Client: The target is nuclear receptor 2C2-associated protein: MTHSLVCPETVSRVSSVLNRDTRQFGKKHLFDQNEETCWNSDQGPSQWVILEFPQRIRVFQLQIQFQGGFSSRRGHLEGSQGSEALSKIVDFYPEDNNSLQTFPVPAAEVDQLKVTLEDATDFFGRVVIYHLRVLGERV

The starting binder is a nanobody, numbered sequentially: EVQLVESGGGLVQPGRSLTLSCAASGFIFIDYDMGWYRQAPGKQRELVAAIWITLTEIADSVKGRFTISRDNAKNSIYLQMNSLRPEDTALYYCAANRPGRKESYWGQGTQVTVSS

This is the structural model for those sequences.
């Protein structure tokens, strides 16, 4: 498996956590490389993950493994450097299945990323992600 | 062993009502989302109604006519179908899903036919 740029110094935030149970369903499960743990969002019209990196990166690929039935039909990636406002980098369109999916990203230098997931396949707007990986280079 | 057993289907005239039932066993019922799906000949299977805890969602095509309910003591869900139309003719399936579990469970289906 290719290693993600997400590291212990990376600050992460998520839009919601099912029942606010961060121990069972929280954001740390996005990055723990454990096939049995996952982030479960709560209900809502969209869900997101924000990543703040300790140094600038150049991102060229995003990998996401959803749970089928709790996926997103449409998403987009935004990024910024320093105090700049987030700007869109790319749209992506996941399939509703259990596989680790790979989304190419036009190379962008950022220290902050926001992954937004819309049009959930779950009727209540929840998403479930086992792995979220950001591939690229440290600058 | 997981089982989802649908019942209550049949042949009815337009404008009449039916109640479908789904009895579940083999898993911890309260942990799962439950739903009704239907598949008409030549069409893809579509969600009709879903229930999570006390929250419900009803497909636009049947909103105002169908309702879903859940009885955790009986490990069952129900679909109340009012003002039935010929286009509601389909095989109706009960399904169970859980966030954090990749496996979905499906019943065998119960046929609803709406015809004069």
């Amino acid at each position: 498996m290719t290693h993600s740029l997400v590291c212990p110094e990376t600050v992460s935030r998520v839009s919601s956590v099912l029942n606010r149970d961060t121990r069972q369903f929280g954001k740390k499960h996005l990055f723990d490389q454990n096939e049995e743990t996952c982030w479960n969002s709560d209900q809502g019209p969209s869900q997101w993950v924000i990543l703040e990196f300790p140094q600038r990166i150049r991102v060229f690929q995003l990998q996401i493994q959803f749970q089928g039935g709790f996926s997103s039909r449409r998403g987009h990636l935004e990024g910024s450097q320093g105090s700049e406002a987030l700007s869109k980098i790319v749209d992506f369109y996941p399939e509703d299945n259990n596989s680790l999916q790979t989304f190419p990203v036009p190379a962008a230098e950022v220290d902050q990323l926001k992954v937004t997931l819309e049009d959930a396949t779950d009727f209540f707007g929840r998403v479930v992600i086992y792995h979220l990986r950001v591939l690229g280079e440290r600058v | 062993e997981v089982q989802l057993v649908e019942s209550g289907g049949g042949l009815v005239q337009p404008g009449r009502s039916l109640t479908l039932s789904c009895a579940a066993s083999g898993f911890i019922f309260i942990d799962y989302d439950m739903g009704w799906y239907r598949q008409a000949p030549g069409k893809q299977r579509e969600l009709v109604a879903a229930i999570w805890i006390t929250l419900t969602e009803i497909a636009d095509s049947v909103k105002g006519r169908f309702t879903i309910s859940r009885d955790n003591a009986k490990n069952s869900i129900y679909l109340q179908m009012n003002s039935l139309r010929p286009e509601d003719t389909a095989l109706y399936y009960c399904a169970a899903n859980r966030p954090g579990r990749k496996e979905s469970y499906w019943g065998q289906g119960t046929q609803v036919t709406v015809s004069s």

Consultant: All structures and binding outcomes here are computed, not measured.

Client: Does G100H improve binding to the target?

Consultant: No, it makes predicted binding worse. The backbone of Gly100, in the binder's CDR3 loop, hydrogen-bonds to the target's Gln67 and Tyr130. With histidine, no reliable complex emerges, perhaps because there is no room for its ring.

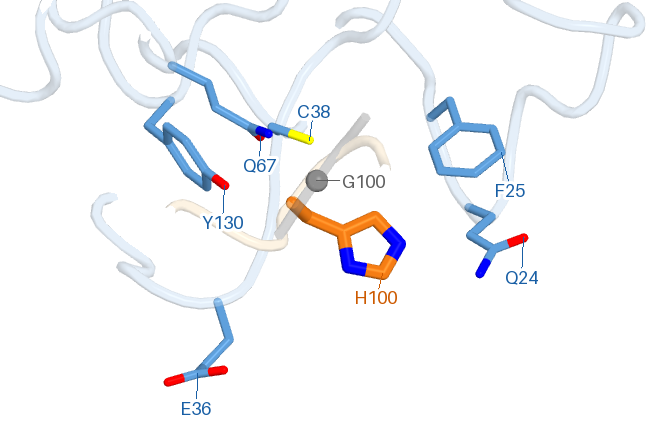
G100H is shown with the old residue gray, the new one orange, and target residues, including Cys38, Gln67 and Tyr130, blue. Dashes in these pictures mark polar contacts in a single prediction; the text goes by what most predictions agree on, which may be fewer bonds.

Client: Would I58Y/P99A hurt how this binder sticks to the target?

Consultant: No, it's predicted to help, and this becomes the running best. Position 58 in CDR2 only grazes the target's Phe123 before and after, while alanine at 99 in CDR3 rests against the target's Phe70 as proline does. These contacts don't explain the gain, and neither substitution can take the credit alone.

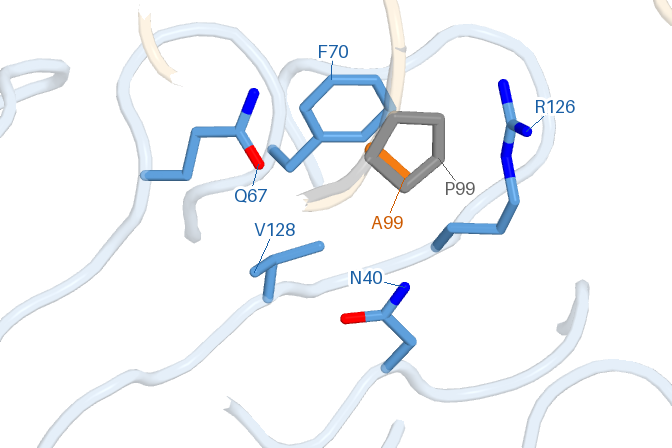
P99A is shown with the target's Gln67, Phe70 and Val128.

Client: Any binding penalty from W52V?

Consultant: Yes, a large predicted penalty. Trp52 in CDR2 lies against the target's Leu18, Gln43, Phe124 and Arg126. Valine is probably too small to span that surface, and the binder no longer has a convincing placement.

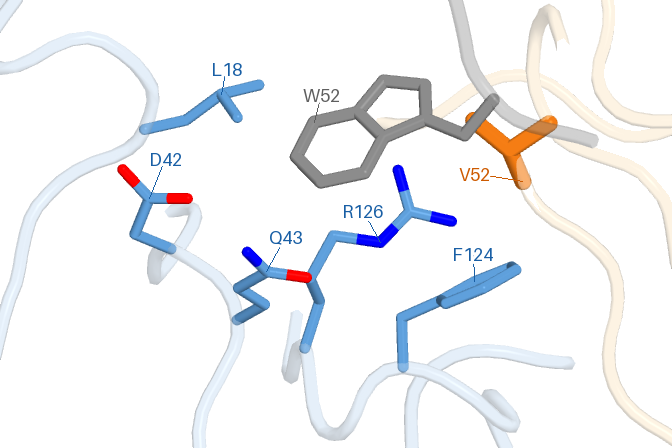
W52V is shown with the target's Leu18, Gln43, Phe124 and Arg126.

Client: Assess whether A99E damages binding to the target.

Consultant: It does; modelled binding suffers badly. The binder's Ala99 sits against the target's Phe70, and with glutamate the docking becomes uncertain. A longer, charged side chain plausibly crowds this spot and gives up water without compensation.

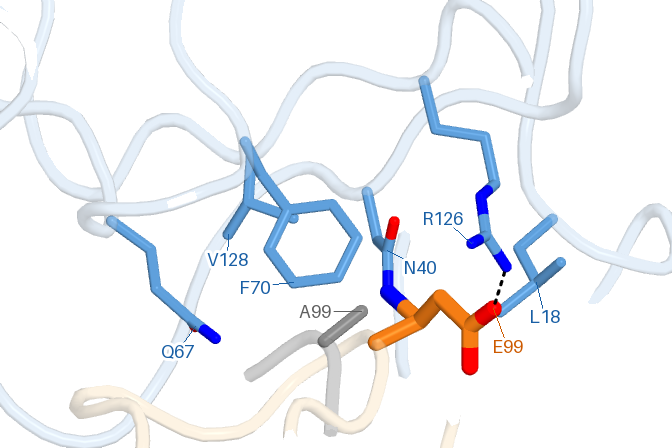
A99E is shown with the target's Asn40, Phe70 and Arg126.

Client: Is the effect of I51L on affinity positive, negative, or null?

Consultant: Strongly negative, in the prediction. Ile51 in CDR2 hardly reaches the target's Phe124, yet leucine leaves no dependable complex. Contacts don't account for this; isoleucine's shape may help position the neighbouring Trp52 on the binder.

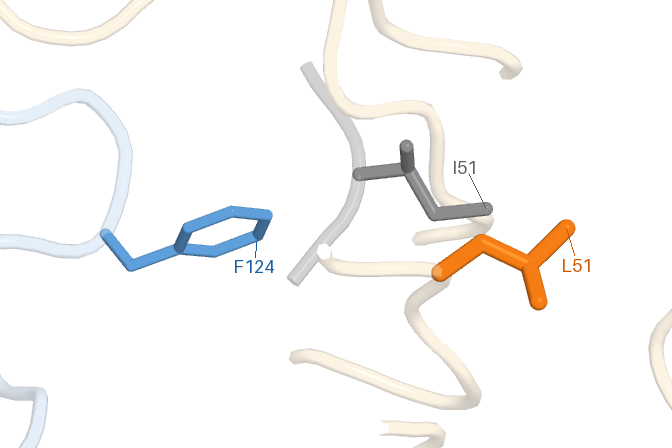
I51L is shown with the target's Phe124.

Client: Tell me what A99Y does to affinity for the target.

Consultant: It sharply lowers predicted affinity. An aromatic ring might seem a good partner for the target's Phe70, but alanine's contact there gives way to an unresolved binding mode. Since glutamate also fares badly, limited space is the likely explanation.

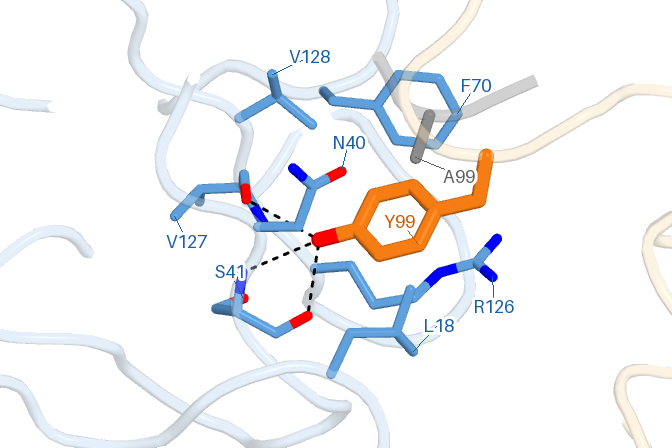
A99Y is shown with the target's Asn40, Phe70 and Val128.

Client: Does T56W improve binding to the target?

Consultant: No, it's expected to make binding worse. Threonine and tryptophan at this CDR2 position both merely brush the target's Phe124. The added bulk gains no real packing, though the contacts don't reveal why it costs anything.

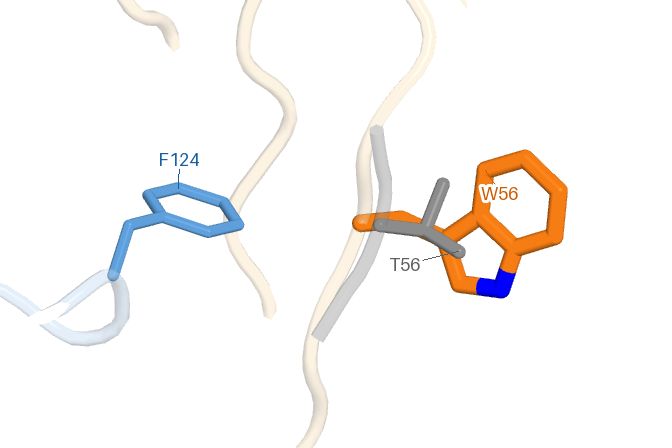
T56W is shown with the target's Phe124.

Client: Would R98Y/R101N hurt how this binder sticks to the target?

Consultant: Yes, it's predicted to hurt a great deal. Both CDR3 arginines make backbone hydrogen bonds to the target's Gln67, and the variant cannot be placed with confidence. Side chains can influence a loop's shape even when its backbone does the bonding, but this step doesn't separate the two substitutions.

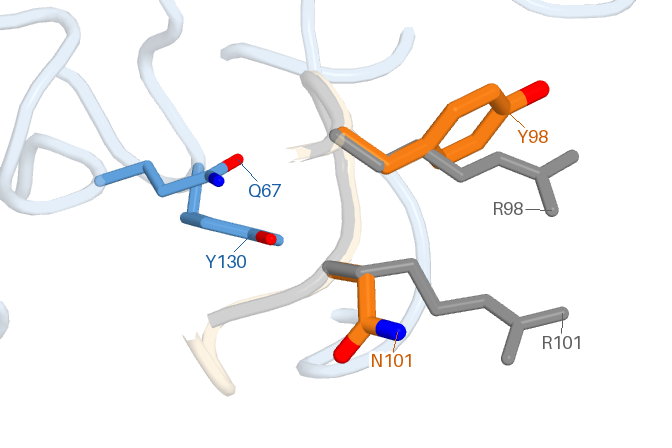
R98Y/R101N is shown with the target's Gln67 and Tyr130.

Client: Any binding penalty from W52M/R101M?

Consultant: Yes, a penalty is predicted. The binder's Met52 still meets the target's Phe124 and Arg126 but loses Leu18 and Gln43, while its Met101 keeps the backbone bond to the target's Gln67. The binder's Asp33 also no longer lies near the target's like-charged Asp122, which should if anything help. Lost packing at 52 is the likelier cause, though it isn't isolated.

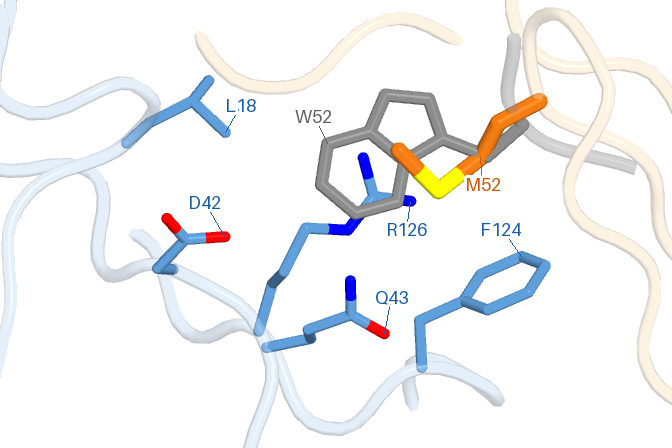
W52M is shown with the target's Leu18, Gln43, Phe124 and Arg126.

Client: Assess whether T56Q damages binding to the target.

Consultant: It doesn't; computed binding is about the same, and the running best keeps threonine. Glutamine likewise just skims the target's Phe124. This marginal position seems to accept a flexible polar side chain more readily than bulky tryptophan.

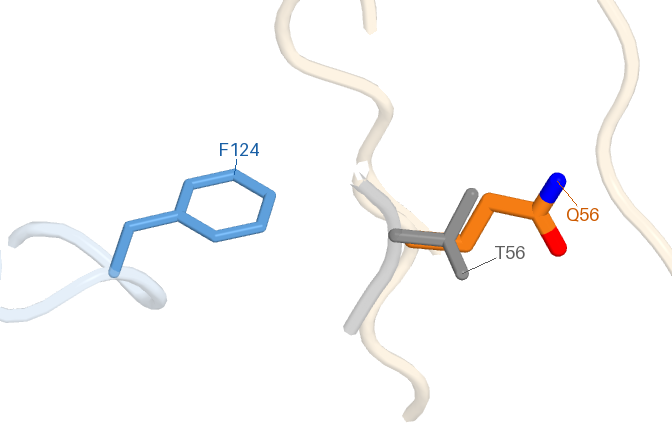
T56Q is shown with the target's Phe124.

Client: Is the effect of T56I/A99L on affinity positive, negative, or null?

Consultant: Negative, as modelled. The running best lightly touches the target's Phe124 through position 56 and leans on its Phe70 through 99; the variant has no trustworthy placement. Crowding by leucine would fit the other large residues at 99, but isoleucine may contribute too.

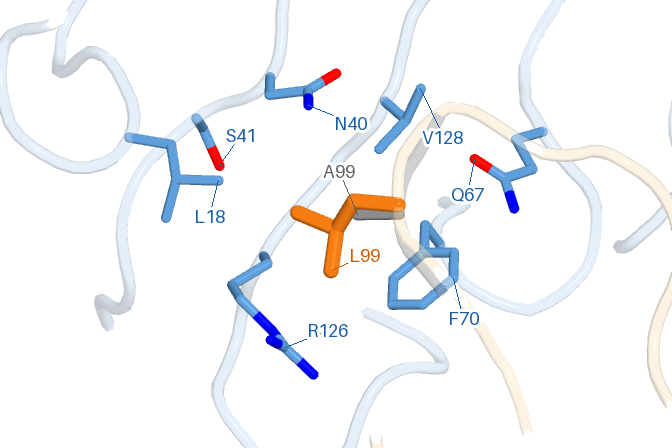
A99L is shown with the target's Asn40, Phe70 and Val128.

Client: Tell me what A99P/K102L does to affinity for the target.

Consultant: It lowers expected affinity. Proline at 99 retains contact with the target's Phe70. Leucine at 102, also in CDR3, keeps lysine's packing against the target's Asn98 and Tyr130 and adds Gln67, so touching more residues needn't mean a better design. The cost could come from restoring proline, removing the positive charge, or both.

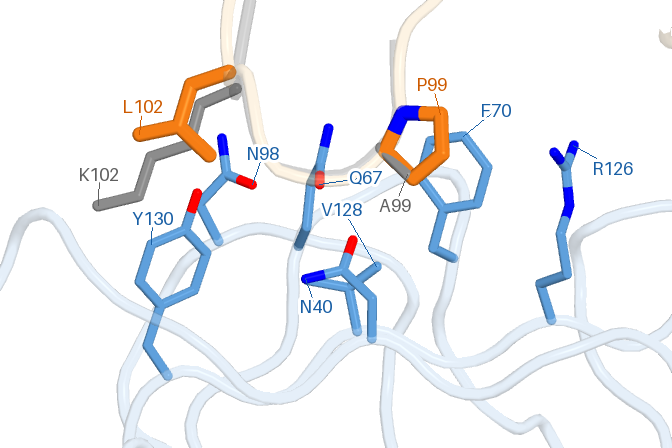
A99P/K102L is shown with the target's Gln67, Phe70, Asn98 and Tyr130.

Client: Does G100K improve binding to the target?

Consultant: No, it makes predicted binding far worse. Glycine's backbone bonds to the target's Gln67 and Tyr130 give way to an uncertain complex. Flexible lysine does no better than histidine, suggesting a need for glycine's tiny size or its unusual backbone freedom.

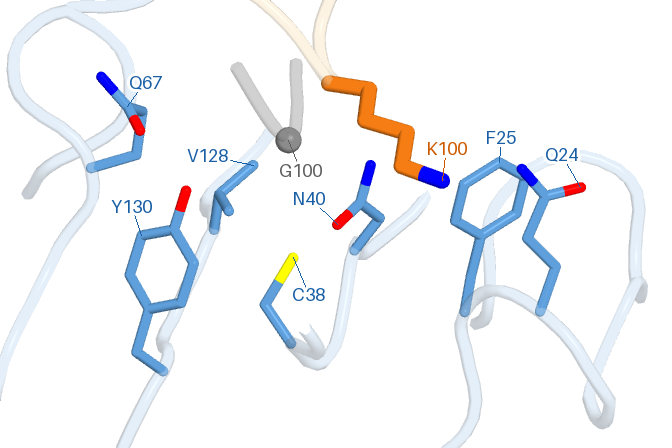
G100K is shown with the target's Cys38, Gln67 and Tyr130.

Client: Would N97L hurt how this binder sticks to the target?

Consultant: No, it's predicted to help greatly, and it joins the running best. Both asparagine and leucine at this CDR3 position lie against the target's Phe70. Replacing a polar amide with a similarly sized hydrocarbon probably suits that ring better, burying nonpolar surface without stranding groups that need hydrogen bonds.

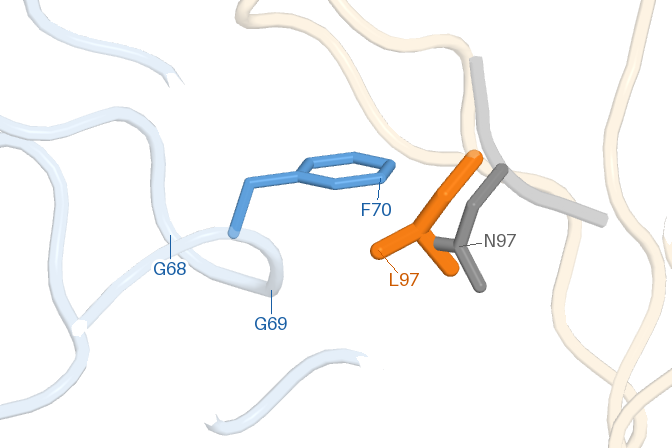
N97L is shown with the target's Gly68, Gly69 and Phe70.

Client: Any binding penalty from R101V?

Consultant: None predicted, and no bonus either, so arginine stays. Valine preserves the backbone hydrogen bond to the target's Gln67, which apparently doesn't require arginine's side chain. That points toward positions 98 and 52 in the earlier paired steps, although valine can't vouch for asparagine or methionine.

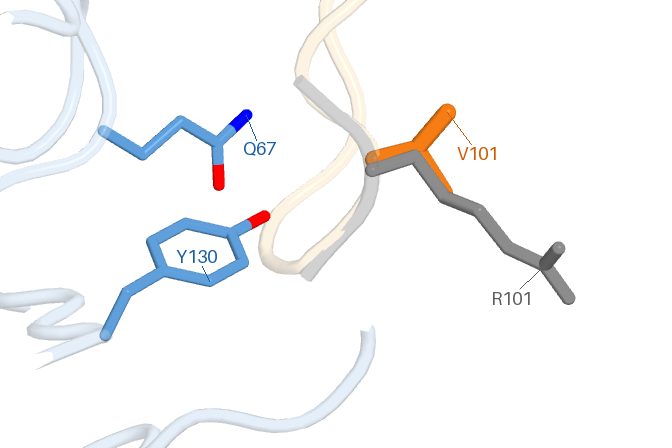
R101V is shown with the target's Gln67 and Tyr130.

Client: Assess whether G100L/R101S damages binding to the target.

Consultant: It does; modelled binding suffers severely. In the running best, both positions bond through their backbones to the target's Gln67, and 100 also to its Tyr130; the variant finds no credible fit. Losing glycine is the likelier cause, given the single substitutions at each position.

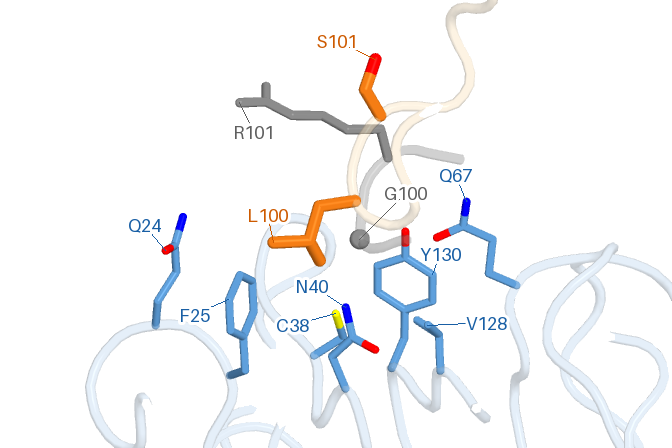
G100L/R101S is shown with the target's Cys38, Gln67 and Tyr130.

Client: Is the effect of E57G on affinity positive, negative, or null?

Consultant: Positive, by prediction, and it carries forward into the running best. Glu57 in CDR2 presses against the target's Phe123 and Phe124, whereas glycine scarcely reaches them. Removing a charge from beside these nonpolar rings may outweigh the lost contact, or glycine may let the loop settle differently.

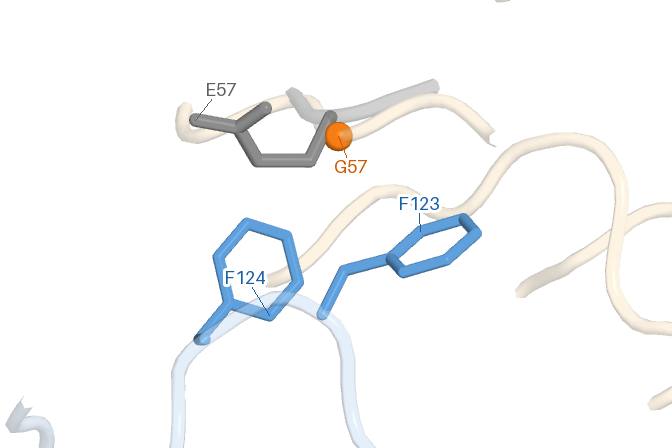
E57G is shown with the target's Phe123 and Phe124.

Client: Tell me what L55Q does to affinity for the target.

Consultant: It leaves predicted affinity roughly unchanged, so leucine stays. Either residue at this CDR2 position rests on the target's Phe124. Glutamine's carbon stem may supply enough contact while its amide remains in water.

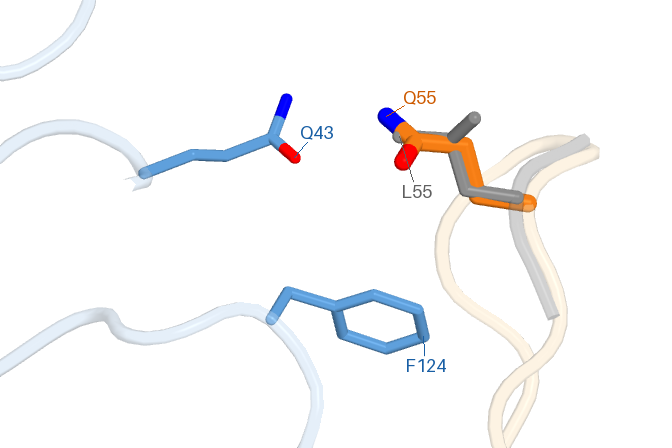
L55Q is shown with the target's Gln43 and Phe124.

Client: Which design comes out best overall?

Consultant: The one carrying E57G/I58Y/N97L/P99A, which has a confidently modelled interface and is predicted to bind far better than the start: EVQLVESGGGLVQPGRSLTLSCAASGFIFIDYDMGWYRQAPGKQRELVAAIWITLTGYADSVKGRFTISRDNAKNSIYLQMNSLRPEDTALYYCAALRAGRKESYWGQGTQVTVSS

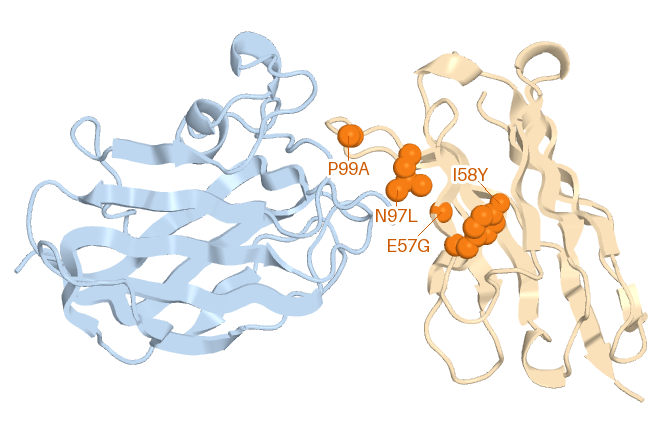
The whole final complex is shown with the target pale blue, the binder pale orange, and side chains that differ from the start as orange spheres.

Client: What does this target want from a binder?

Consultant: The predictions favor nonpolar partners for its phenylalanines. Against the target's Phe70, that means leucine at binder position 97 and a compact residue such as alanine at 99, avoiding large or charged ones. Around the target's Phe123 and Phe124, packing comes from the binder's framework Leu47 and CDR2 residues Ala50, Trp52 and Leu55. Position 52 favors tryptophan's broad ring, 55 also accepts glutamine, and 57 does better with glycine than glutamate.

They also favor a CDR3 backbone that hydrogen-bonds to the target's Gln67 through binder positions 98, 100 and 101, and to the target's Tyr130 through 100. Glycine is preferred at 100, arginine is the cautious choice at 98, and 101 tolerates valine. The best design has salt bridges from its Asp33 to the target's Arg126 and from its Lys102 to the target's Glu35, though no step isolates their value. Even positions with little contact need care, as the predictions disfavor leucine at binder position 51 and tryptophan at 56.